The target is HisH from Scrofimicrobium, a subunit of the histidine biosynthesis enzyme imidazole glycerol phosphate synthase.

Target sequence: MEEILQTSRTPTMKVAVFDYGAGNVHSACHAIERAGATAILTHDAGIVAHAEAVLVPGVGAFGYVMDRFKSRGGPELVRMCLTENKPVLGICVGMQIFFEESTEKGVHSGLGILSGIVEELPAHKLPHMGWSHVQSAPESRMFTGIGDERFYFVHSYGRLAQPAVLNLAREDTVLVAEAQYSQAFIAAVESGPLWATQFHPEKSGHAGLKLLKNWLAAAGKENE

Starting nanobody (VHH): QVQLVESGGGVVQAGGSLRLSCAASGSTSNIAAMAWYRQAPGNVRRLVAAIEVPSGTTNYEDSVRGRFTISRDNAENTVSLQMNSLKPEDTAIYYCNVLQTRGSGYSYKNSWGQGTQVTVSS

Co-folded model of the target and the binder:
């Protein structure tokens, strides 16, 4: 009888945290679980394929991150997710690898899913490290209820705000959020199943937690 | 809502020329840029050339700079790509792209044509 009365519980969403050897995966897992989902830490593309959403963390130099990402089948995995309309969230360098290239320590190709080049921020002091506001579209699902909040940034490279960011993989609307550090740069992207942030939601307190809850809510609706 | 119709593709010998054309119709307000992208088999779409609206500022992929020229007819919402000194590596499906801004500029919609095949034989 007690089990029957609890049958209305919403199933806990399973989120794969892709462990390709270049990211703070444990902080990402903890944040996902605090947001109310089950984190599955894996480097296995087959296990990721069965998750309802995928988180792509990344820290370190772009070329190193891309090399690790490729070595675990990351490019193919992300493209499959986009083809299947499976939600993906890239964080920090995990966002940067979605762009066409980076100039960090030489010229390195990214996935080319999002248009533009990741380059050194044109600022006197680097890295950009600290809490900053973002400017986002009013219709943003990512920033629902947190448009006024600050988020934690730590990076020397970014995608500058111009030219506009295109989705090169599919015909979707692109919502961007911008932040300022000497010049405007892309702080976040929402485009269909593909979400990404330059800042660290897992280190951004209650605002970051709300962002992850917004992502999981959007992911749940898209999977239905 | 924007409809894009490409024309001008075909088969040409290396060293030859082609001119691609793309006409935009329908809901064409707030166009911020028009562009040509190309996609070879097994690859992603990559920018070939873009022209910003209203500034007219152009941008080219390094491999086509000096050989290709993008131009726009403002009155007709038509973008063209003059392709000279064509090489076998220019073989691809060429897509017209139109970028429109929504509201304050944090929301972008891009529209794609169906593509036109360009084949450069040696």
């Amino acid at each position: 009888m007690e089990e029957i009365l609890q049958t209305s519980r919403t199933p806990t969403m399973k989120v794969a945290v892709f462990d390709y050897g270049a990211g703070n995966v444990h902080s990402a897992c903890h944040a996902i679980e605090r947001a109310g989902a089950t984190a599955i830490l894996t480097h296995d593309a087959g296990i990721v394929a069965h998750a309802e959403a995928v988180l792509v963390p990344g820290v370190g130099a772009f070329g190193y991150v891309m090399d690790r990402f490729k070595s675990r089948g990351g490019p193919e995995l992300v493209r499959m997710c986009l083809t299947e309309n499976k939600p993906v969230l890239g964080i920090c360098v995990g966002m940067q690898i979605f762009f066409e290239e980076s100039t960090e320590k030489g010229v390195h190709s990214g996935l080319g899913i999002l248009s533009g080049i990741v380059e050194e921020l044109p600022a006197h002091k680097l890295p950009h490290m600290g809490w900053s506001h973002v400017q986002s579209a009013p219709e943003s699902r990512m920033f629902t209820g947190i448009g006024d909040e600050r988020f934690y940034f730590v990076h020397s490279y970014g995608r500058l705000a111009q030219p506009a960011v295109l989705n090169l993989a599919r015909e979707d609307t692109v919502l961007v959020a911008e932040a300022q550090y000497s010049q405007a740069f892309i702080a976040a992207v929402e485009s269909g199943p593909l979400w990404a942030t330059q800042f660290h939601p897992e280190k951004s307190g209650h605002a970051g937690l709300k962002l992850l809850k917004n992502w999981l809510a959007a992911a749940g609706k898209e999977n239905e | 809502q924007v409809q894009l119709v490409e024309s001008g593709g075909g088969v040409v010998q290396a060293g030859g020329s082609l001119r691609l054309s793309c006409a935009a119709s329908g809901s064409t307000s707030n166009i911020a840029a028009m562009a040509w992208y190309r996609q070879a088999p097994g690859n992603v779409r990559r920018l070939v050339a873009a022209i910003e609206v209203p500034s007219g500022t152009t941008n080219y992929e390094d491999s086509v700079r000096g050989r290709f020229t993008i131009s726009r007819d403002n009155a007709e919402n038509t973008v063209s790509l003059q392709m000279n000194s064509l090489k076998p590596e220019d073989t691809a499906i060429y897509y017209c792209n139109v970028l429109q801004t929504r509201g304050s500029g944090y929301s972008y919609k891009n529209s794609w044509g169906q593509g036109t095949q360009v084949t450069v034989s040696s």

The site centres on the target's strand residues V174, L175, V176 and E178, with the loops Q135 to E139 and Q162 to T173. Numbering runs sequentially along each chain, without an antibody scheme. All structures and binding changes here are computed, and none is measured.

Would Y108F be a gain or a loss for binding? In the starting nanobody's CDR3, Y108 rests against target A164 and V176 and forms a backbone hydrogen bond with V174.

Neither one, by prediction, so the start remains the working design. Phenylalanine loses V176 but keeps A164 and the backbone bond, suggesting that the hydroxyl adds little.

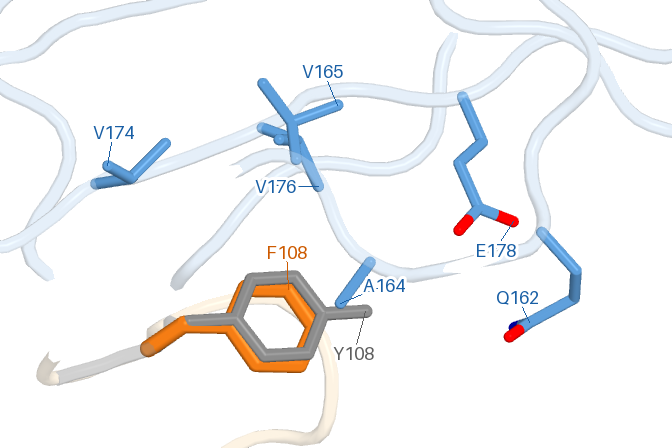
Y108F near target A164, V174 and V176, with the old side chain gray, the new one orange and target residues blue. Here and below, any dashes link polar atoms that lie close in one sampled model; only those that persist from model to model count as bonds in the text.

Where does a candidate with N97I, S107R and S111T stand against the working design? In CDR3, N97 grazes target L166, S107 hydrogen-bonds to target E139, and S111 has no steady contact.

Behind it in predicted binding, so it is dropped. Arginine might seem a natural partner for E139, but no reliable pose emerges, and no single substitution can be blamed.

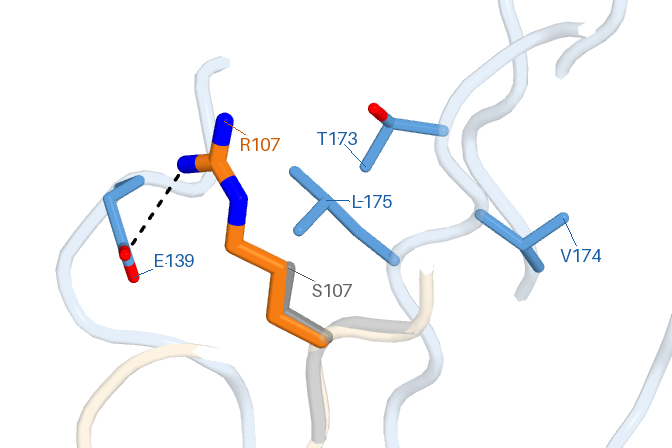
S107R beside target E139, T173, V174 and L175.

What happens to binding with R102L, S107A and N110Q? Of these CDR3 residues, R102 has no steady partner, S107 bonds to target E139, and N110 lies against target L166.

Predicted binding increases, and this becomes the working design. Q110 touches target N167 and hydrogen-bonds to the backbone of N167 and R170. A107 meets target L175, and L102 brushes E139 and T173, while binder Y108 loses V176. Glutamine's longer reach and alanine's nonpolar contact may both help, though their effects are not separated.

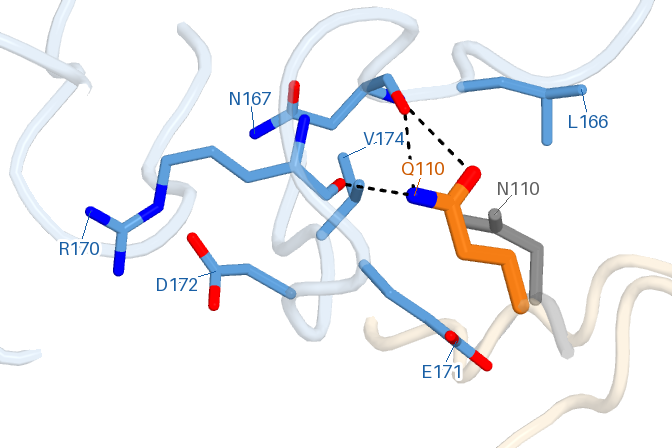
N110Q among target L166, N167 and R170.

After Y108I, how well does the nanobody bind? The tyrosine ring now sits against target A164, with its backbone bonded to V174.

Far less well, the prediction says, and the tyrosine stays. The candidate cannot be placed with confidence. Isoleucine branches close to the backbone and may fit poorly where a flat ring lay.

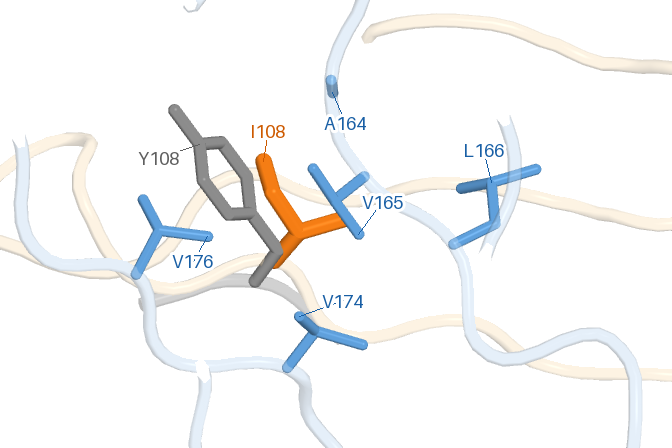
Y108I near target A164, V174 and V176.

If only improvements are worth keeping, does E52T with Y106N and Y108H qualify? E52 in CDR2 grazes target P163. Y106 in CDR3 nestles against target Q135, S136, A137, V176 and E178, sharing a backbone hydrogen bond with V176, while Y108 engages A164 and V174.

It doesn't, as predicted binding falls sharply. There is no dependable pose to inspect, but putting smaller polar residues at both tyrosines plausibly undermines the pairing with the target strand.

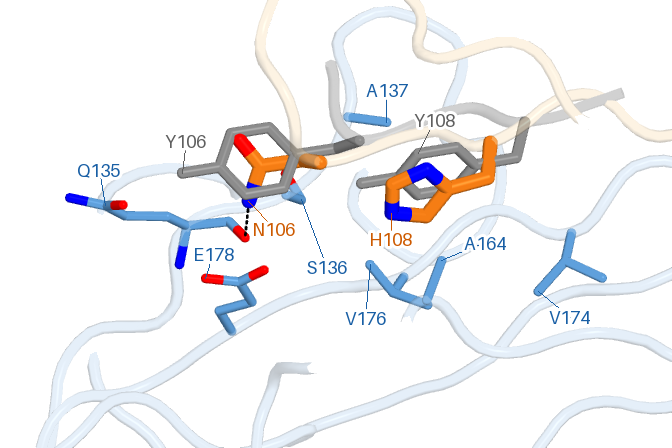
Y106N and Y108H with target Q135 to A137, A164, V174, V176 and E178.

Would P54G, G105A and Q110N together be a gain or a loss? P54 in CDR2 and G105 in CDR3 have no steady contacts, whereas Q110 bonds to the target backbone at N167 and R170.

Neither, in the model, so the working design stands. N110 only skims the target loop, and A107 loses target L175, while L102 settles onto T173. G54 and A105 stay clear. Either the glutamine's bonds matter only modestly or the other changes offset their loss.

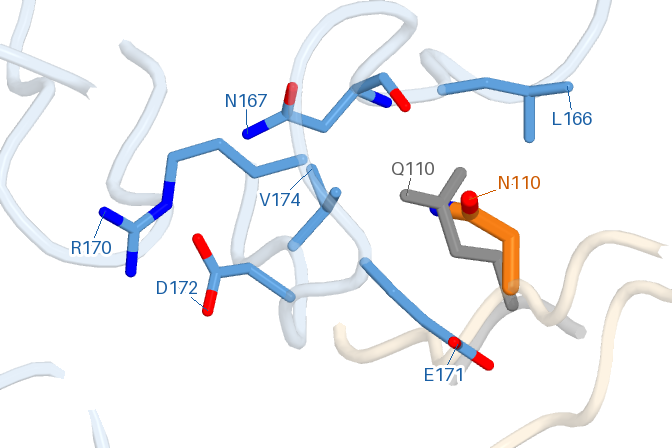
Q110N beside target L166, N167 and R170 to D172.

Where do N97Y, S104Y and Y108L leave the nanobody relative to the working design? N97 lightly touches target L166, S104 in CDR3 lies against P138, and Y108 meets A164 and V174.

Far behind in predicted binding, and none is kept. No trustworthy pose results. Losing the ring at 108 is a plausible cause, given Y108I, but two bulky new tyrosines could also crowd the interface.

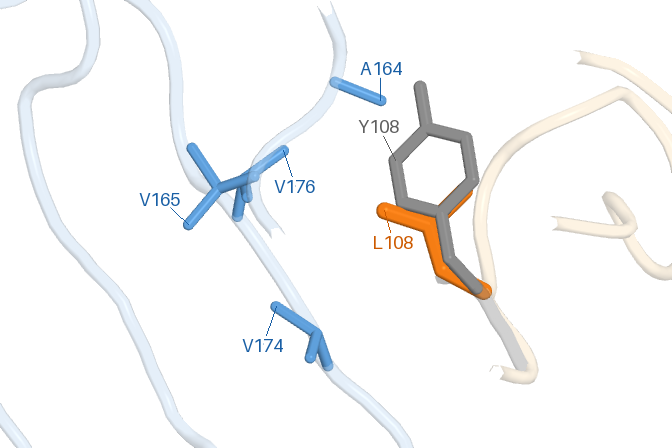
Y108L, laid onto the earlier design's pose, near target A164, V174 and V176.

What happens to binding if N97L is introduced alone? The asparagine makes only glancing contact with target L166.

Computed binding rises, and the substitution is carried forward. L97 packs against L166, and binder Q110 now does too. Replacing a polar amide with a hydrocarbon of similar size probably gives this target leucine better hydrophobic cover.

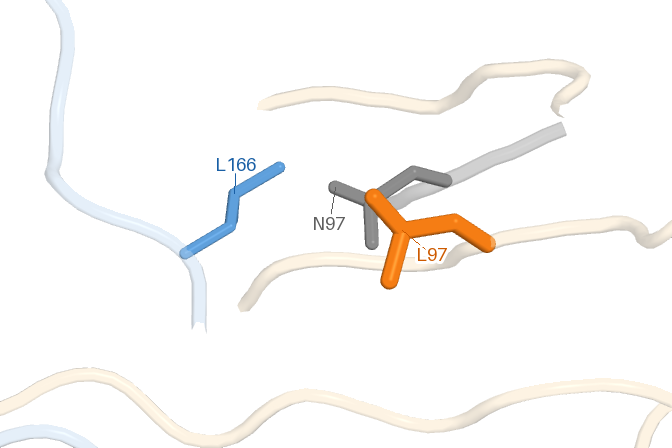
N97L next to target L166.

How well does the nanobody bind after L97R, G105N and Y106F? L97 covers target L166, G105 has no steady partner, and Y106 sits between Q135 to A137 and the strand at V176 and E178.

Much less well by prediction, so the candidate is set aside. F106 retains the tyrosine's contacts, and N105 gains none. R97 still reaches L166, but binder Y37 and Q110 lose it. A charge in that hydrophobic cluster is the likeliest culprit, although it is not tested alone.

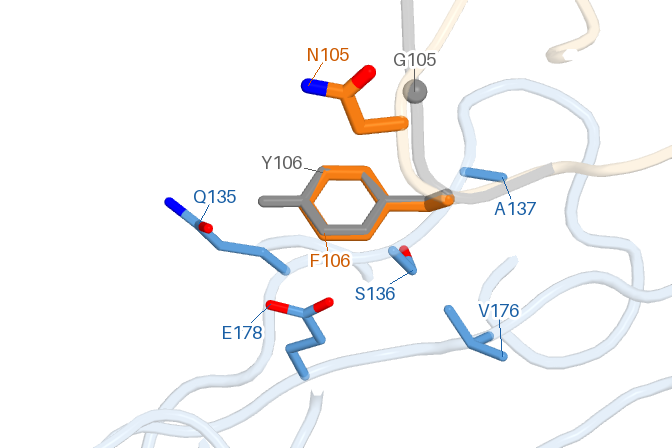
Y106F and G105N near target Q135 to A137, V176 and E178.

Does Y106D with S111Q qualify as an improvement? Y106 lies against target Q135 to A137, V176 and E178, while S111 just brushes E171.

No, modelled binding drops steeply. D106 keeps only its packing against V176, loses the backbone bond and puts a negative charge near E178. Q111 still grazes E171, and binder Q110 loses L166. Lost packing and charge repulsion probably act together.

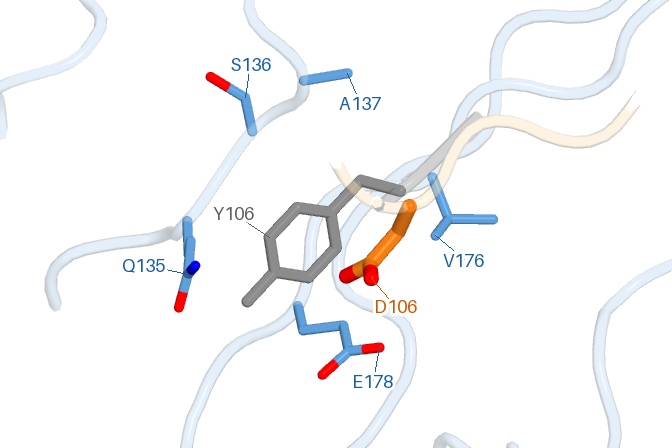
Y106D facing target Q135 to A137, V176 and E178.

Is the combination of G105D, Y106S and Q110L a gain or a loss? G105 has no steady contact, Y106 occupies its niche by target V176, and Q110 touches L166 and N167 while bonding to the backbone of N167 and R170.

A large predicted loss, leaving the working design unchanged. The pose is too uncertain to read. Serine offers little packing surface and a leucine side chain cannot hydrogen-bond, so two attachment points may weaken at once.

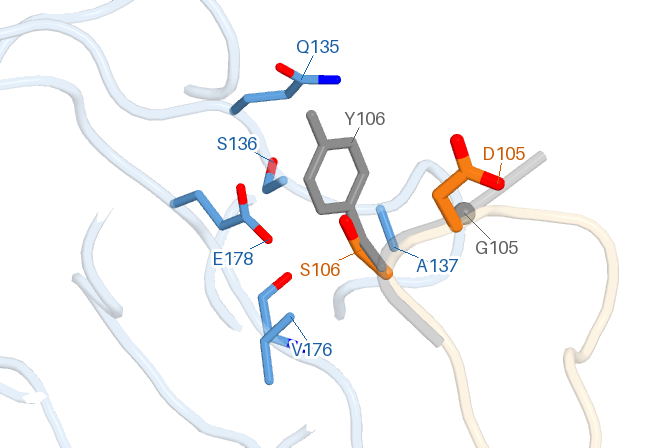
Y106S and G105D beside target Q135 to A137, V176 and E178.

Where does Y106A alone stand against the working design? It removes the ring that touches target Q135, S136, A137, V176 and E178.

Behind it, according to the prediction. Alanine preserves the backbone bond to V176 but packs only against A137, suggesting that side-chain bulk contributes beyond the backbone pairing.

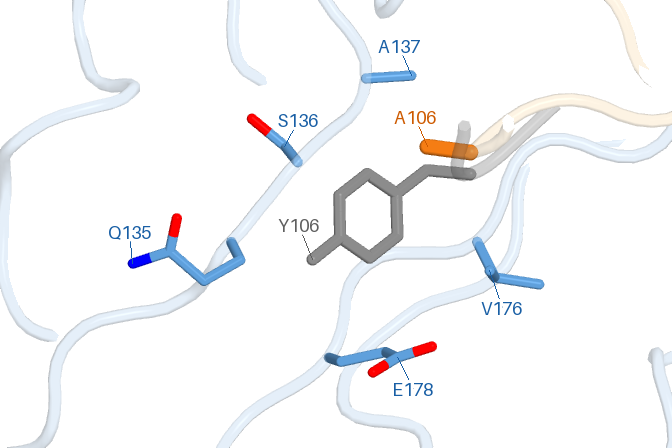
Y106A with target Q135 to A137, V176 and E178.

What does Y108E do to binding? The tyrosine leans on target A164 and pairs with the backbone of V174.

Predicted binding decreases, so Y108 is retained. Glutamate keeps both interactions, and the contacts therefore do not explain the result. A carboxylate may simply be costly beside nonpolar A164.

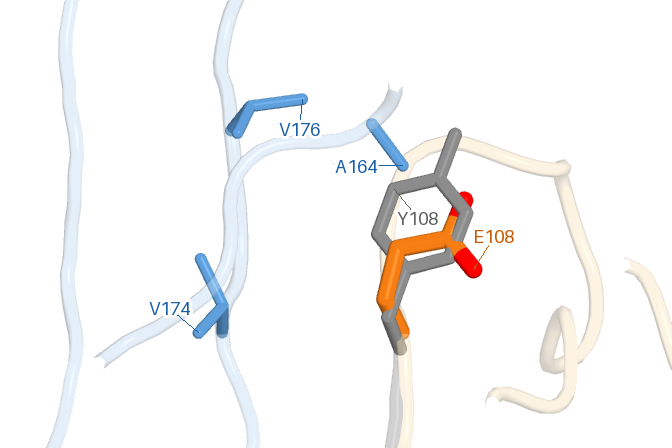
Y108E near target A164, V174 and V176.

After L97V and T101E, how well does the nanobody bind? L97 sits against target L166, and T101 in CDR3 has no steady contact.

Better than before in the model, and both join the working design. V97 still meets L166, while E101 finds no steady partner, so the contacts leave the gain unexplained. A neater fit for valine or a longer-range effect of the charge is possible.

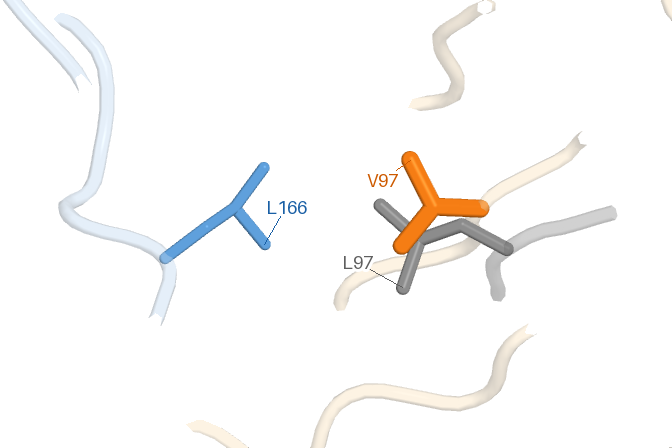
L97V next to target L166.

Does Y106L qualify, if binding has to improve? The tyrosine still touches target Q135 to A137, V176 and E178.

It doesn't, because predicted binding is flat, and Y106 stays. Leucine reproduces those contacts and the backbone bond to V176, which suggests that a large hydrophobic side chain serves here without being aromatic.

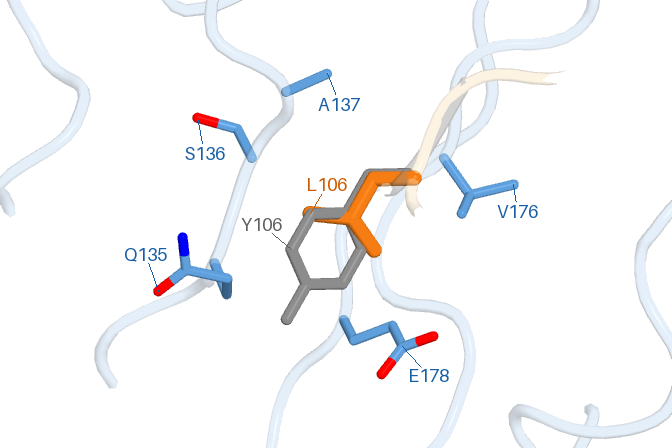
Y106L among target Q135 to A137, V176 and E178.

The best design overall carries N97V, T101E, R102L, S107A and N110Q. It is predicted to bind far better than the start, with moderate confidence in the modelled interface.

Final sequence: QVQLVESGGGVVQAGGSLRLSCAASGSTSNIAAMAWYRQAPGNVRRLVAAIEVPSGTTNYEDSVRGRFTISRDNAENTVSLQMNSLKPEDTAIYYCVVLQELGSGYAYKQSWGQGTQVTVSS

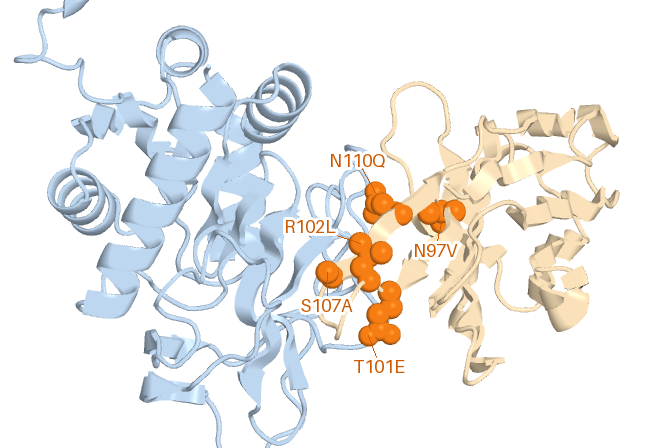
The final complex, with the target pale blue, the nanobody pale orange and side chains that differ from the start as orange spheres.

The predictions favor a CDR3 whose backbone pairs with the target strand, binder 106 with V176 and binder 108 with V174. Position 106 does best with bulk, either tyrosine or leucine, and position 108 with an aromatic ring, either tyrosine or phenylalanine. They also favor nonpolar cover for target L166, supplied by framework Y37, L99 and a leucine or valine at 97. Framework W112 adds contacts with target L168 and E171, and L47 a backbone hydrogen bond to target E100. Alanine at 107 against target L175 and glutamine at 110 reaching N167 and R170 suit the site, though neither is shown to help alone.

The changes to avoid, by these predictions, are small or acidic residues at 106 and isoleucine or glutamate at 108. Leucine or histidine at 108 and arginine at 97 or 107 also look unfavorable, but that evidence comes only from combined substitutions.